Engineer: This site on copper resistance protein C mixes charged side chains, exposed backbone and hydrophobic patches, so a binder has to bury surface without stranding polar groups.

The target sequence is: MPIIAGRALRLSLFLAGCLTSAGAFAHAHLQQPLPAAGSEVEASPQALTLNFSEGIETQFSGVTLTGPQQKTITLGKPVRSDSNKAQLTVPVEQALTPGEYTVDWHVVSVDGHKTKGQYTFTVK

The starting 80-residue minibinder is: EEEELSAEEALALLDIWKRRMDEKMRRRRRPSRRMRRLRREFRRLYREFRRLYRRGLLSESVRRELFEELRAIYRAFMAQ

The predicted pose of the binder on its target:
Amino acid sequence: MPIIAGRALRLSLFLAGCLTSAGAFAHAHLQQPLPAAGSEVEASPQALTLNFSEGIETQFSGVTLTGPQQKTITLGKPVRSDSNKAQLTVPVEQALTPGEYTVDWHVVSVDGHKTKGQYTFTVK
Amino acid sequence: EEEELSAEEALALLDIWKRRMDEKMRRRRRPSRRMRRLRREFRRLYREFRRLYRRGLLSESVRRELFEELRAIYRAFMAQ
């Protein structure tokens, strides 16, 4: 308690001294998911593969799949590729019936930026 | 598209970063003066962040400012 009044200046000084990495883009953007955004697939996919522009911290990341009639589809545990930290793979453990599916995702990049997004695909 | 980390999420991520910095320091045979300074500053700000969090004094603006500085220090450290 007795320290707060004198400490605000020190916080401001530290923030001013850390203006360095302006050119680095650390936000994760979805790139080329499988099934592809807006696509139609002939058969039920065995997994959703989400590729990002940055490495992902899986601990704070997740994916939700919603099917026809707003039915939530149970997915397997998301895993990150050992060889590609920007790839999240989510098993689809039940056959998907024909219809439109919505993928809602949220991820935290390795630089601590949280992003979210949504896309659809259709099973014929 | 971008969301802010909650205070709980931010603290958990800072714990992960602290462990990675400690691990990198252990692997380095002769850490530089800059590397040691960056780790010391990170730990100081981390303790302040944690203290404010535990006391319920971590406002959104202070959380954002502290986390941004901790991120900058982490990135500088990991580039060493």
């Amino acid at each position: 308690m007795p320290i707060i009044a004198g400490r605000a200046l020190r916080l401001s000084l530290f923030l001013a001294g850390c203006l360095t990495s302006a050119g680095a883009f650390a936000h994760a953007h979805l790139q080329q998911p499988l099934p592809a955004a807006g696509s139609e697939v002939e058969a039920s996919p065995q997994a959703l593969t989400l590729n990002f522009s940055e490495g992902i911290e899986t601990q704070f990341s997740g994916v939700t799949l919603t099917g026809p009639q707003q039915k939530t589809i149970t997915l397997g545990k998301p895993v990150r590729s050992d060889s590609n930290k920007a790839q999240l793979t989510v098993p689809v453990e039940q056959a998907l019936t024909p219809g439109e599916y919505t993928v809602d995702w949220h991820v935290v990049s390795v630089d601590g930026h949280k992003t979210k997004g949504q896309y659809t695909f259709t099973v014929k | 598209e971008e969301e802010e980390l909650s205070a709980e999420e931010a603290l958990a991520l800072l714990d992960i970063w602290k462990r990675r910095m400690d691990e990198k320091m252990r692997r380095r045979r002769r850490p530089s003066r800059r590397m040691r300074r960056l780790r010391r500053e990170f730990r100081r700000l981390y303790r302040e962040f944690r203290r404010l969090y535990r006391r319920g004094l971590l406002s959104e603006s202070v959380r954002r400012e502290l986390f941004e500085e901790l991120r900058a220090i982490y990135r500088a450290f990991m580039a060493q």

Analyst: The structures, like every verdict on whether binding rises, falls or holds, are computed rather than measured. The binder's N-terminal tail pairs with the strand carrying target K114 and K116. Helix 1 lies across target E57 and F60, and helix 3 reaches target D111. Each variant is compared with the reference, the best design so far, and all replacements are in the binder.

Engineer: In helix 1, I16 rests on target F60, and in helix 3, R75 forms a salt bridge with target D111. Does binding survive I16M and R75Y intact?

Analyst: No, it is predicted to weaken. The binder shifts, M16 meets target E57, and Y75 hydrogen-bonds to the backbone of target V110 and D111. Binder R71 loses its bond to target G112. Either replacement could be responsible, and the start remains the reference.

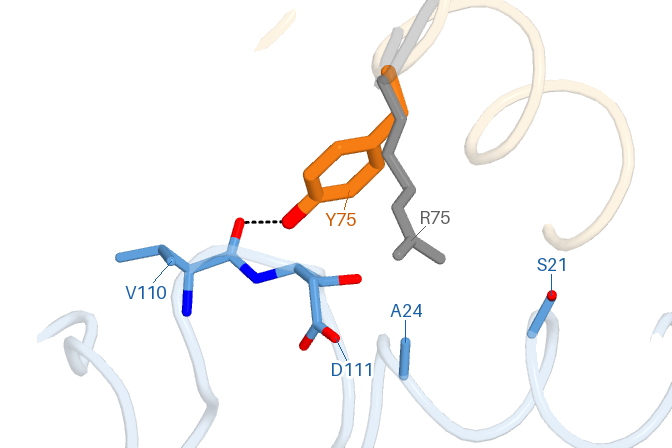
R75Y near target V110 and D111, with the old side chain gray, the new one orange and target residues blue. In every panel, a dashed line is a polar contact in that particular model; the text follows the consensus of the predictions, so the two can differ.

Engineer: E41 in helix 2 has no steady contact, while R71 in helix 3 bonds to the backbone of target D111 and G112 and lies against H113. Do E41A and R71K raise, lower or preserve binding?

Analyst: They lower predicted binding sharply, and no reliable pose emerges. Lysine keeps the charge but probably cannot reproduce arginine's spread of hydrogen bonds.

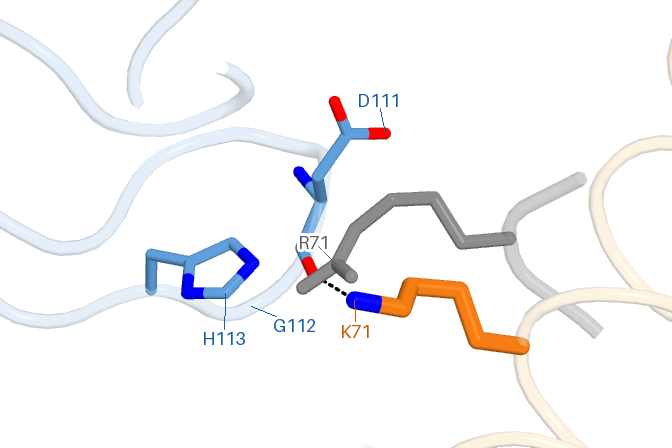
R71K beside target D111, G112 and H113.

Engineer: In helix 1, A12 touches target F60 and W17 covers target D111 and G112. What do A12F and W17R do to affinity?

Analyst: They greatly reduce predicted affinity, leaving the binder's placement uncertain. Phenylalanine may crowd target F60, or arginine may be a poor substitute for the broad indole ring.

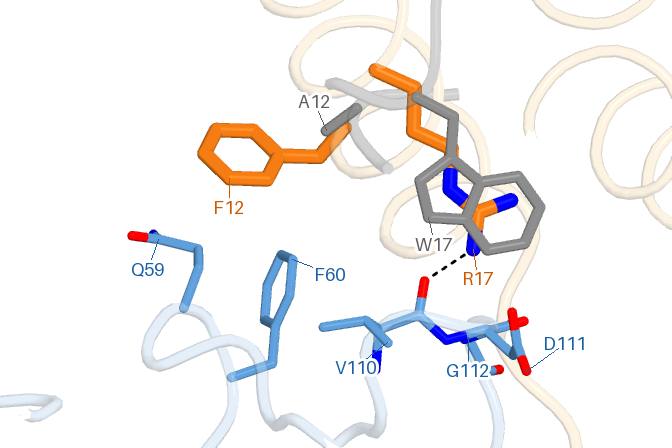
W17R and A12F near target F60, D111 and G112.

Engineer: The tail's E2 lies against target H27 and hydrogen-bonds to it, while I73 in helix 3 has no stable contact. Does binding survive E2N and I73W?

Analyst: It weakens in the prediction. The pose moves, N2 touches target H27 without the hydrogen bond, and W73 finds no partner. The shorter, neutral side chain may suit that histidine less well.

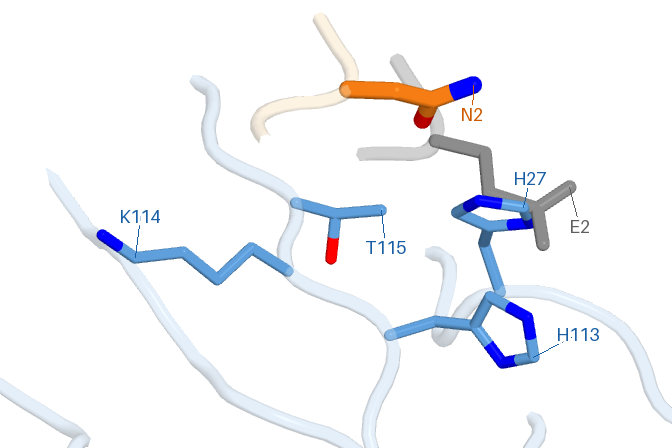
E2N with target H27, H113 and K114.

Engineer: The tail's E1 pairs backbone to backbone with target K116, and I16 sits on target F60. Indicate whether E1Q and I16L raise, lower or preserve binding.

Analyst: They raise predicted binding, so this variant becomes the reference. Q1 keeps the backbone bond. In a shifted pose, L16 only grazes target E57 and F60, and binder L13 leaves target E57. These contacts do not explain the gain.

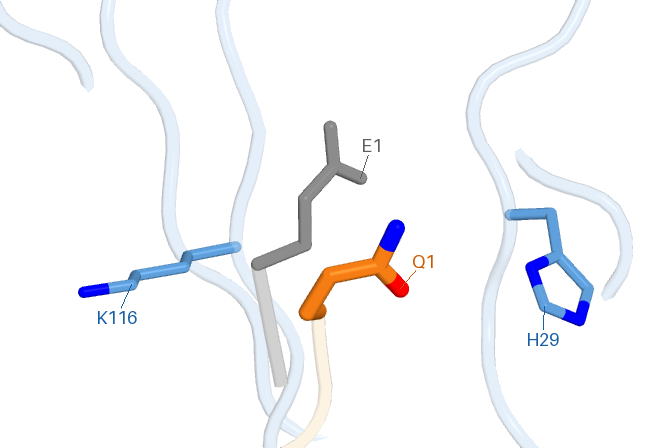
E1Q near target H29 and K116.

Engineer: E9 in helix 1 forms a salt bridge with target K114, and R71 bonds to the backbone of target D111 and G112. How do E9D and R71M affect affinity?

Analyst: Computed affinity falls steeply. The binder moves, and D9 loses the bridge, just brushing target F60. M71 lies against target F25, D111 and H113, but its side chain cannot donate hydrogen bonds. Both polar losses plausibly contribute.

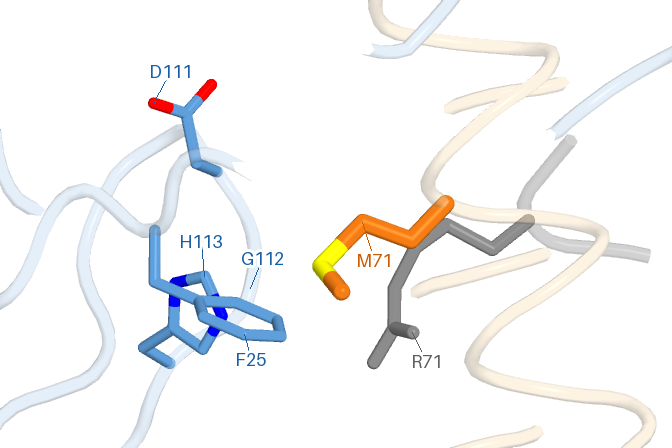
R71M among target F25, D111, G112 and H113.

Engineer: E9 pairs with target K114, while E65 in helix 3 has no lasting contact. Does binding come through E9K and E65Q intact?

Analyst: No, it is predicted to be far weaker, with no dependable pose. A likely cause is repulsion between the new lysine and target K114.

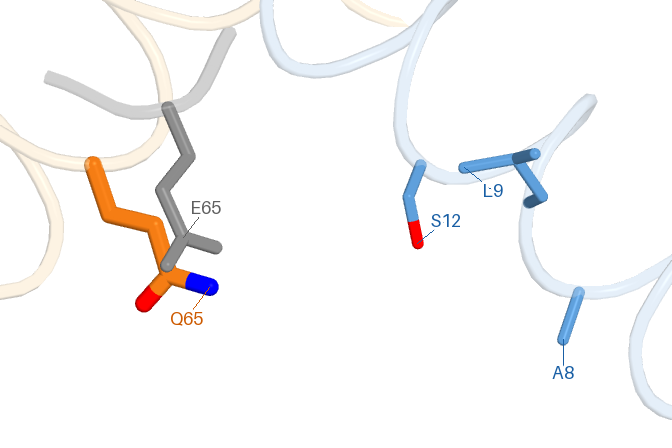
E65Q near target A8, L9 and S12.

Engineer: Take E9 again, bridged to target K114, along with A72 in helix 3, which has no steady partner. Do E9A and A72M raise, lower or preserve binding?

Analyst: They lower modelled binding. A9 skims target F60 and M72 makes no stable contact, though binder L13 regains target E57. The missing salt bridge is the simplest explanation.

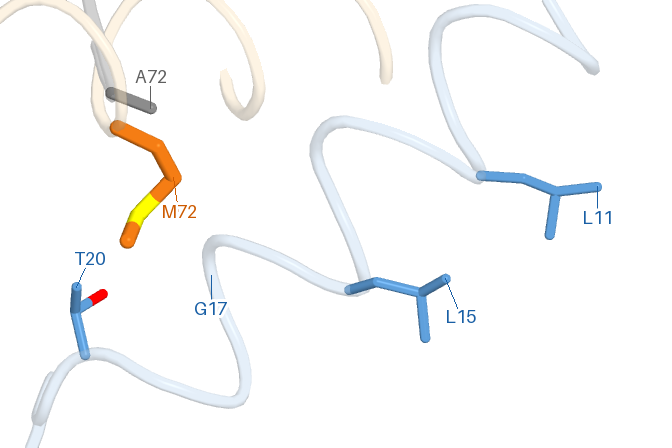
A72M with target L11, L15, G17 and T20.

Engineer: In helix 1, L13 nestles against target F60 and G112, and L16 lightly touches target E57 and F60. What do L13H and L16N do to affinity?

Analyst: They reduce predicted affinity severely, and the complex has no trustworthy pose. Polar side chains probably make a poor cover for the ring of target F60.

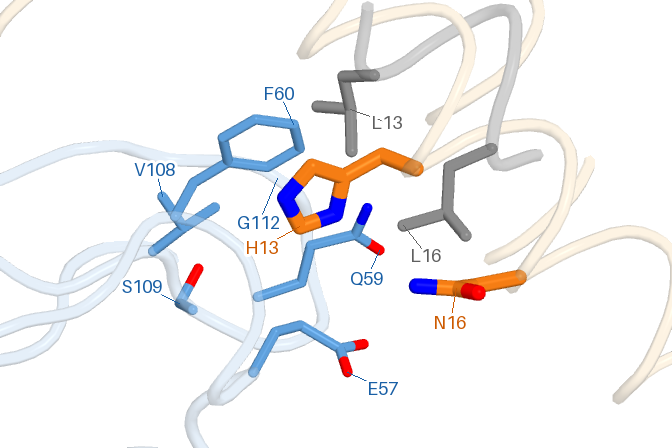
L13H and L16N near target E57, F60 and G112.

Engineer: E9 holds target K114, and R71 holds the backbone of target D111 and G112. Does binding withstand E9Q and R71Q?

Analyst: No, the predicted weakening is large. Q9 hydrogen-bonds to target K114, and Q71 to target H113 and the D111 backbone, but target G112 loses both its bond and its contact with binder L13. Neutral amides seem unable to stand in for the charged groups.

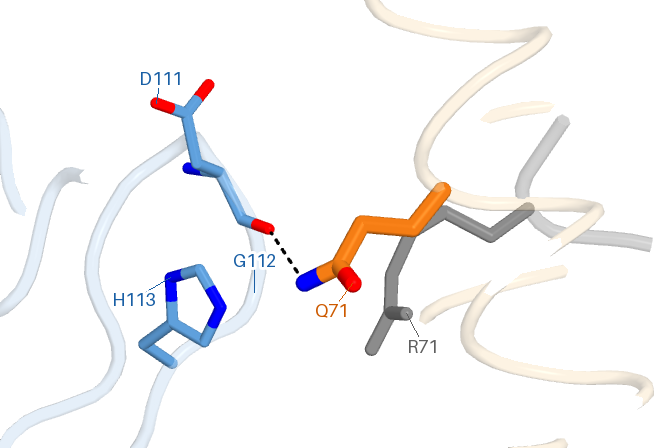
R71Q beside target D111, G112 and H113.

Engineer: R71 engages target D111, G112 and H113, while neighbouring A72 has no steady contact. Indicate whether R71K and A72L raise, lower or preserve binding.

Analyst: They lower computed binding greatly. In a shifted pose, K71 touches target D111 and bonds to H113 but loses the backbone bonds, and L72 finds no partner. Positive charge alone appears insufficient here.

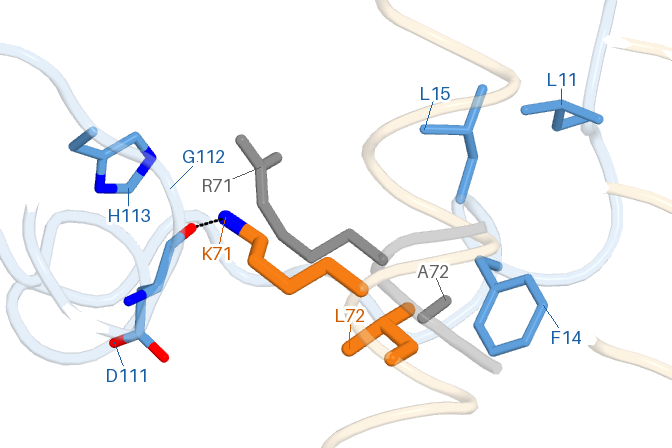
R71K and A72L with target F14, L15, D111 and H113.

Engineer: The tail's E3 pairs with the backbone of target K114 and forms salt bridges with target K114 and K116. A12 touches target F60. What happens to affinity with E3M and A12G?

Analyst: Predicted affinity rises, making this the reference. M3 gives up the bridges but keeps the backbone bond and lies along both lysines. G12 hardly reaches target F60, and binder E9 gains packing against target K114. Methionine may suit the lysines' hydrocarbon stems, or glycine may let helix 1 settle better.

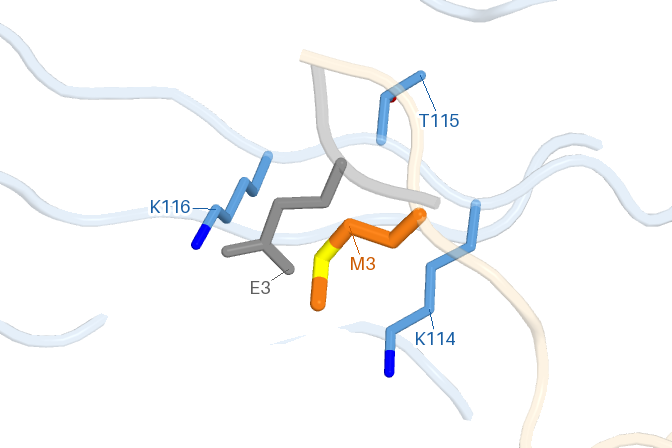
E3M beside target K114, T115 and K116.

Engineer: R37 in helix 2 has no stable contact, and R75 bridges to target D111. Does binding survive R37M and I75 in place of R75, that is, R75I?

Analyst: Yes, it is predicted to stay about the same, so the reference stands. M37 grazes target F14, I75 meets target L19, and binder R71 gains a bond to target H113. These contacts may offset the lost bridge.

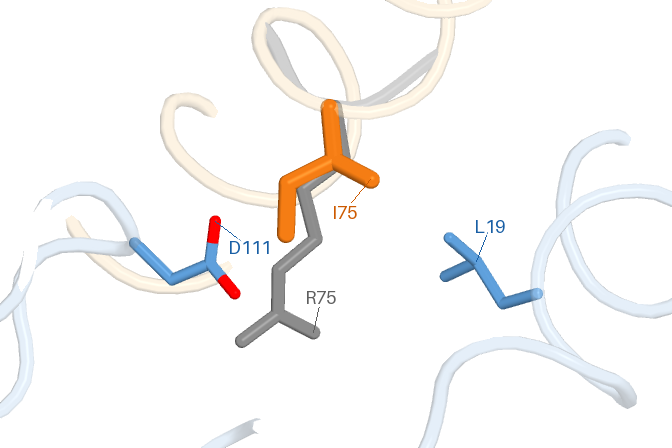
R75I near target L19 and D111, with the old binder laid onto the new pose.

Engineer: Neither M25 in helix 1 nor M78 in helix 3 steadily touches the target. Do M25V and M78R raise, lower or preserve binding?

Analyst: They roughly preserve modelled binding, and the reference is unchanged. V25 has no partner, R78 bridges to target D111, and binder E9 loses its packing against target K114. With R75 already on that aspartate, another arginine may add little.

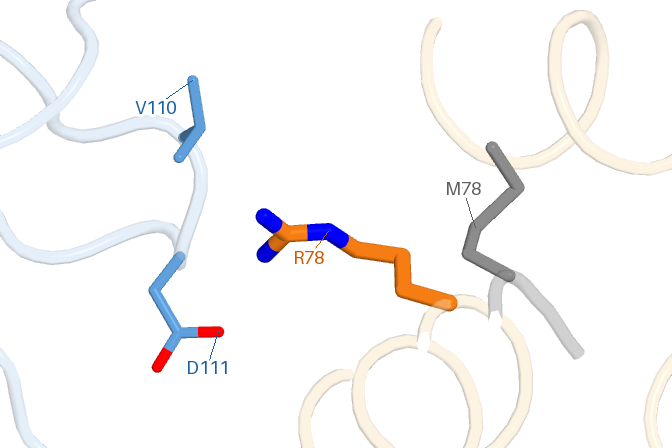
M78R near target V110 and D111.

Engineer: The reference still has R75 paired with target D111 and M78 unengaged. What do R75I and M78R together do to affinity?

Analyst: They raise predicted affinity and give a new reference. I75 rests against target D111, while R78 bridges to it and bonds to the backbone of target V110. Binder R71 gains packing against target D111 but loses its bond to G112, and binder E9 loses packing against target K114. Neither replacement helps in its earlier pairing, which suggests cooperation: isoleucine may shelter the aspartate while arginine approaches from a better position.

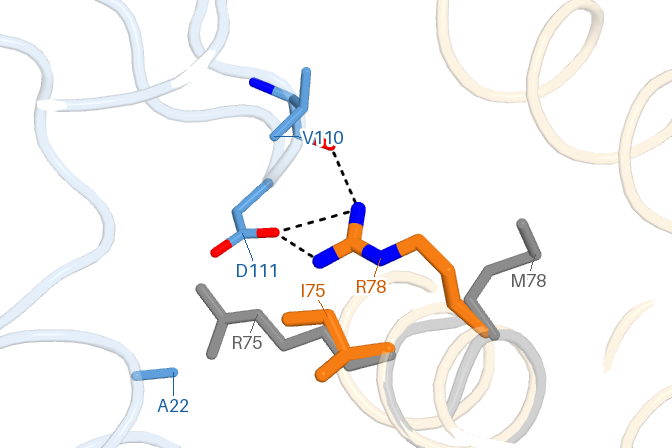
R75I and M78R near target A22, V110 and D111, with the old binder laid onto the new pose.

Engineer: M3 lies along target K114 and K116, and R44 in helix 2 has no lasting contact. Does binding survive M3W and R44W intact?

Analyst: No, it weakens greatly in the prediction. W3 keeps methionine's contacts and W44 gains none, but binder Q1 loses packing against target K116, and binder L13 against target G112. Added bulk may disturb the fit, though the contacts scarcely explain so large a drop.

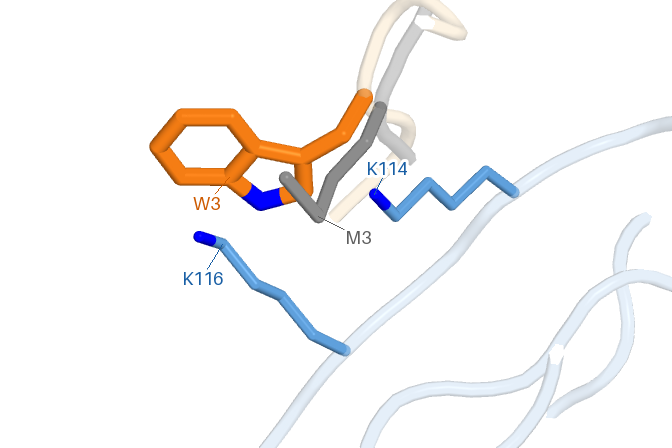
M3W beside target K114 and K116.

Engineer: E69 in helix 3 just brushes target R7, and I75 rests against target D111. Do E69Q and I75R raise, lower or preserve binding?

Analyst: They lower computed binding. The pose shifts and Q69 has no steady contact, although R75 bridges to target D111 and binder R71 recovers its bond to target G112. Binder R75 and R78 may compete for the aspartate, but the lost charge at position 69 could also matter.

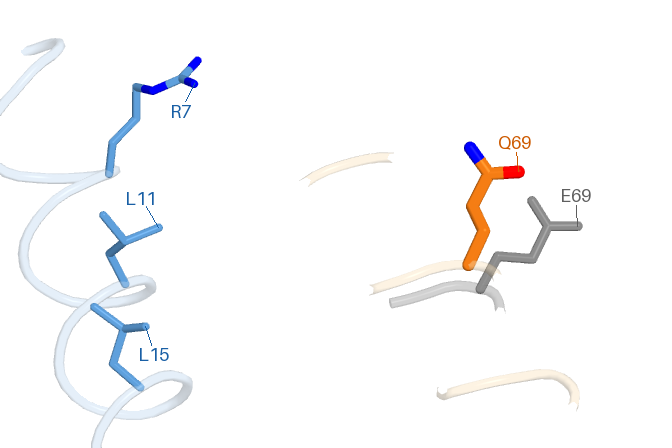
E69Q near target R7, L11 and L15.

Engineer: Q1 lies against target K116 and pairs with its backbone, while R78 holds target V110 and D111. What do Q1E and R78M do to affinity?

Analyst: They reduce predicted affinity. E1 adds a salt bridge to target K116, but M78 has no stable contact, and binder R71 and I75 both stop packing against target D111. The losses around that aspartate probably outweigh the new bridge.

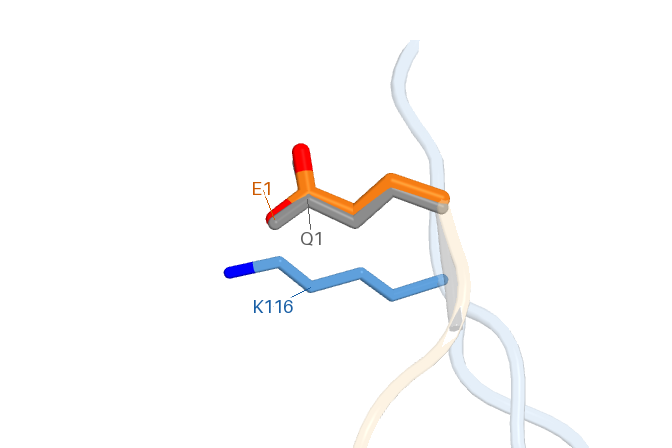
Q1E beside target K116.

Engineer: Which design comes out best overall?

Analyst: The current reference, which carries E1Q, E3M, A12G, I16L, R75I and M78R. It is predicted to bind far better than the start, with a confidently modelled interface.

Its sequence is: QEMELSAEEALGLLDLWKRRMDEKMRRRRRPSRRMRRLRREFRRLYREFRRLYRRGLLSESVRRELFEELRAIYIAFRAQ

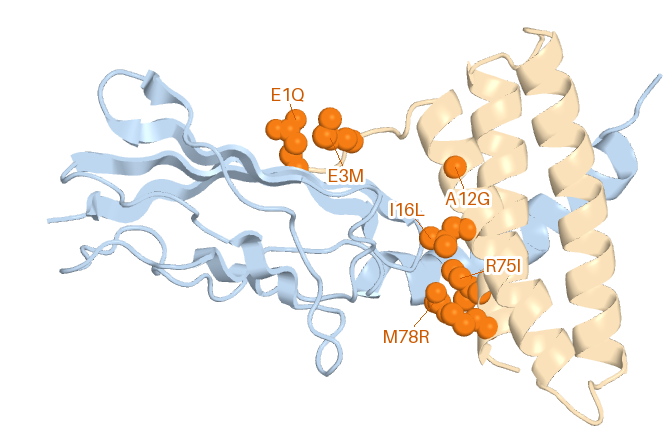
The whole final complex, with the target pale blue, the binder pale orange and side chains that differ from the start as orange spheres.

Engineer: What does this target want from a binder?

Analyst: Because the replacements come in pairs, individual roles are inferred. In the tail, the predictions favor backbone pairing from positions 1 and 3 to target K116 and K114, glutamate at 2 for target H27, and a flexible nonpolar side chain such as methionine at 3.

In helix 1, they favor glutamate at 9 for target K114, a small residue at 12, leucines at 13 and 16 near target F60, and tryptophan at 17 over target D111 and G112. Binder R20 bridges to target E57, though no variant tests it.

In helix 3, they favor surrounding target D111, with arginine at 71 bonding to its backbone, isoleucine at 75 against it, and arginine at 78 matching its charge. Binder A72 lies against target F14.

The predictions disfavor variants that replace R71 or E9, even with the same charge, put large aromatics at 3 or 12, or make 13 and 16 polar. An extra salt bridge does not by itself promise stronger predicted binding, since its value seems to depend on its position and the packing around it.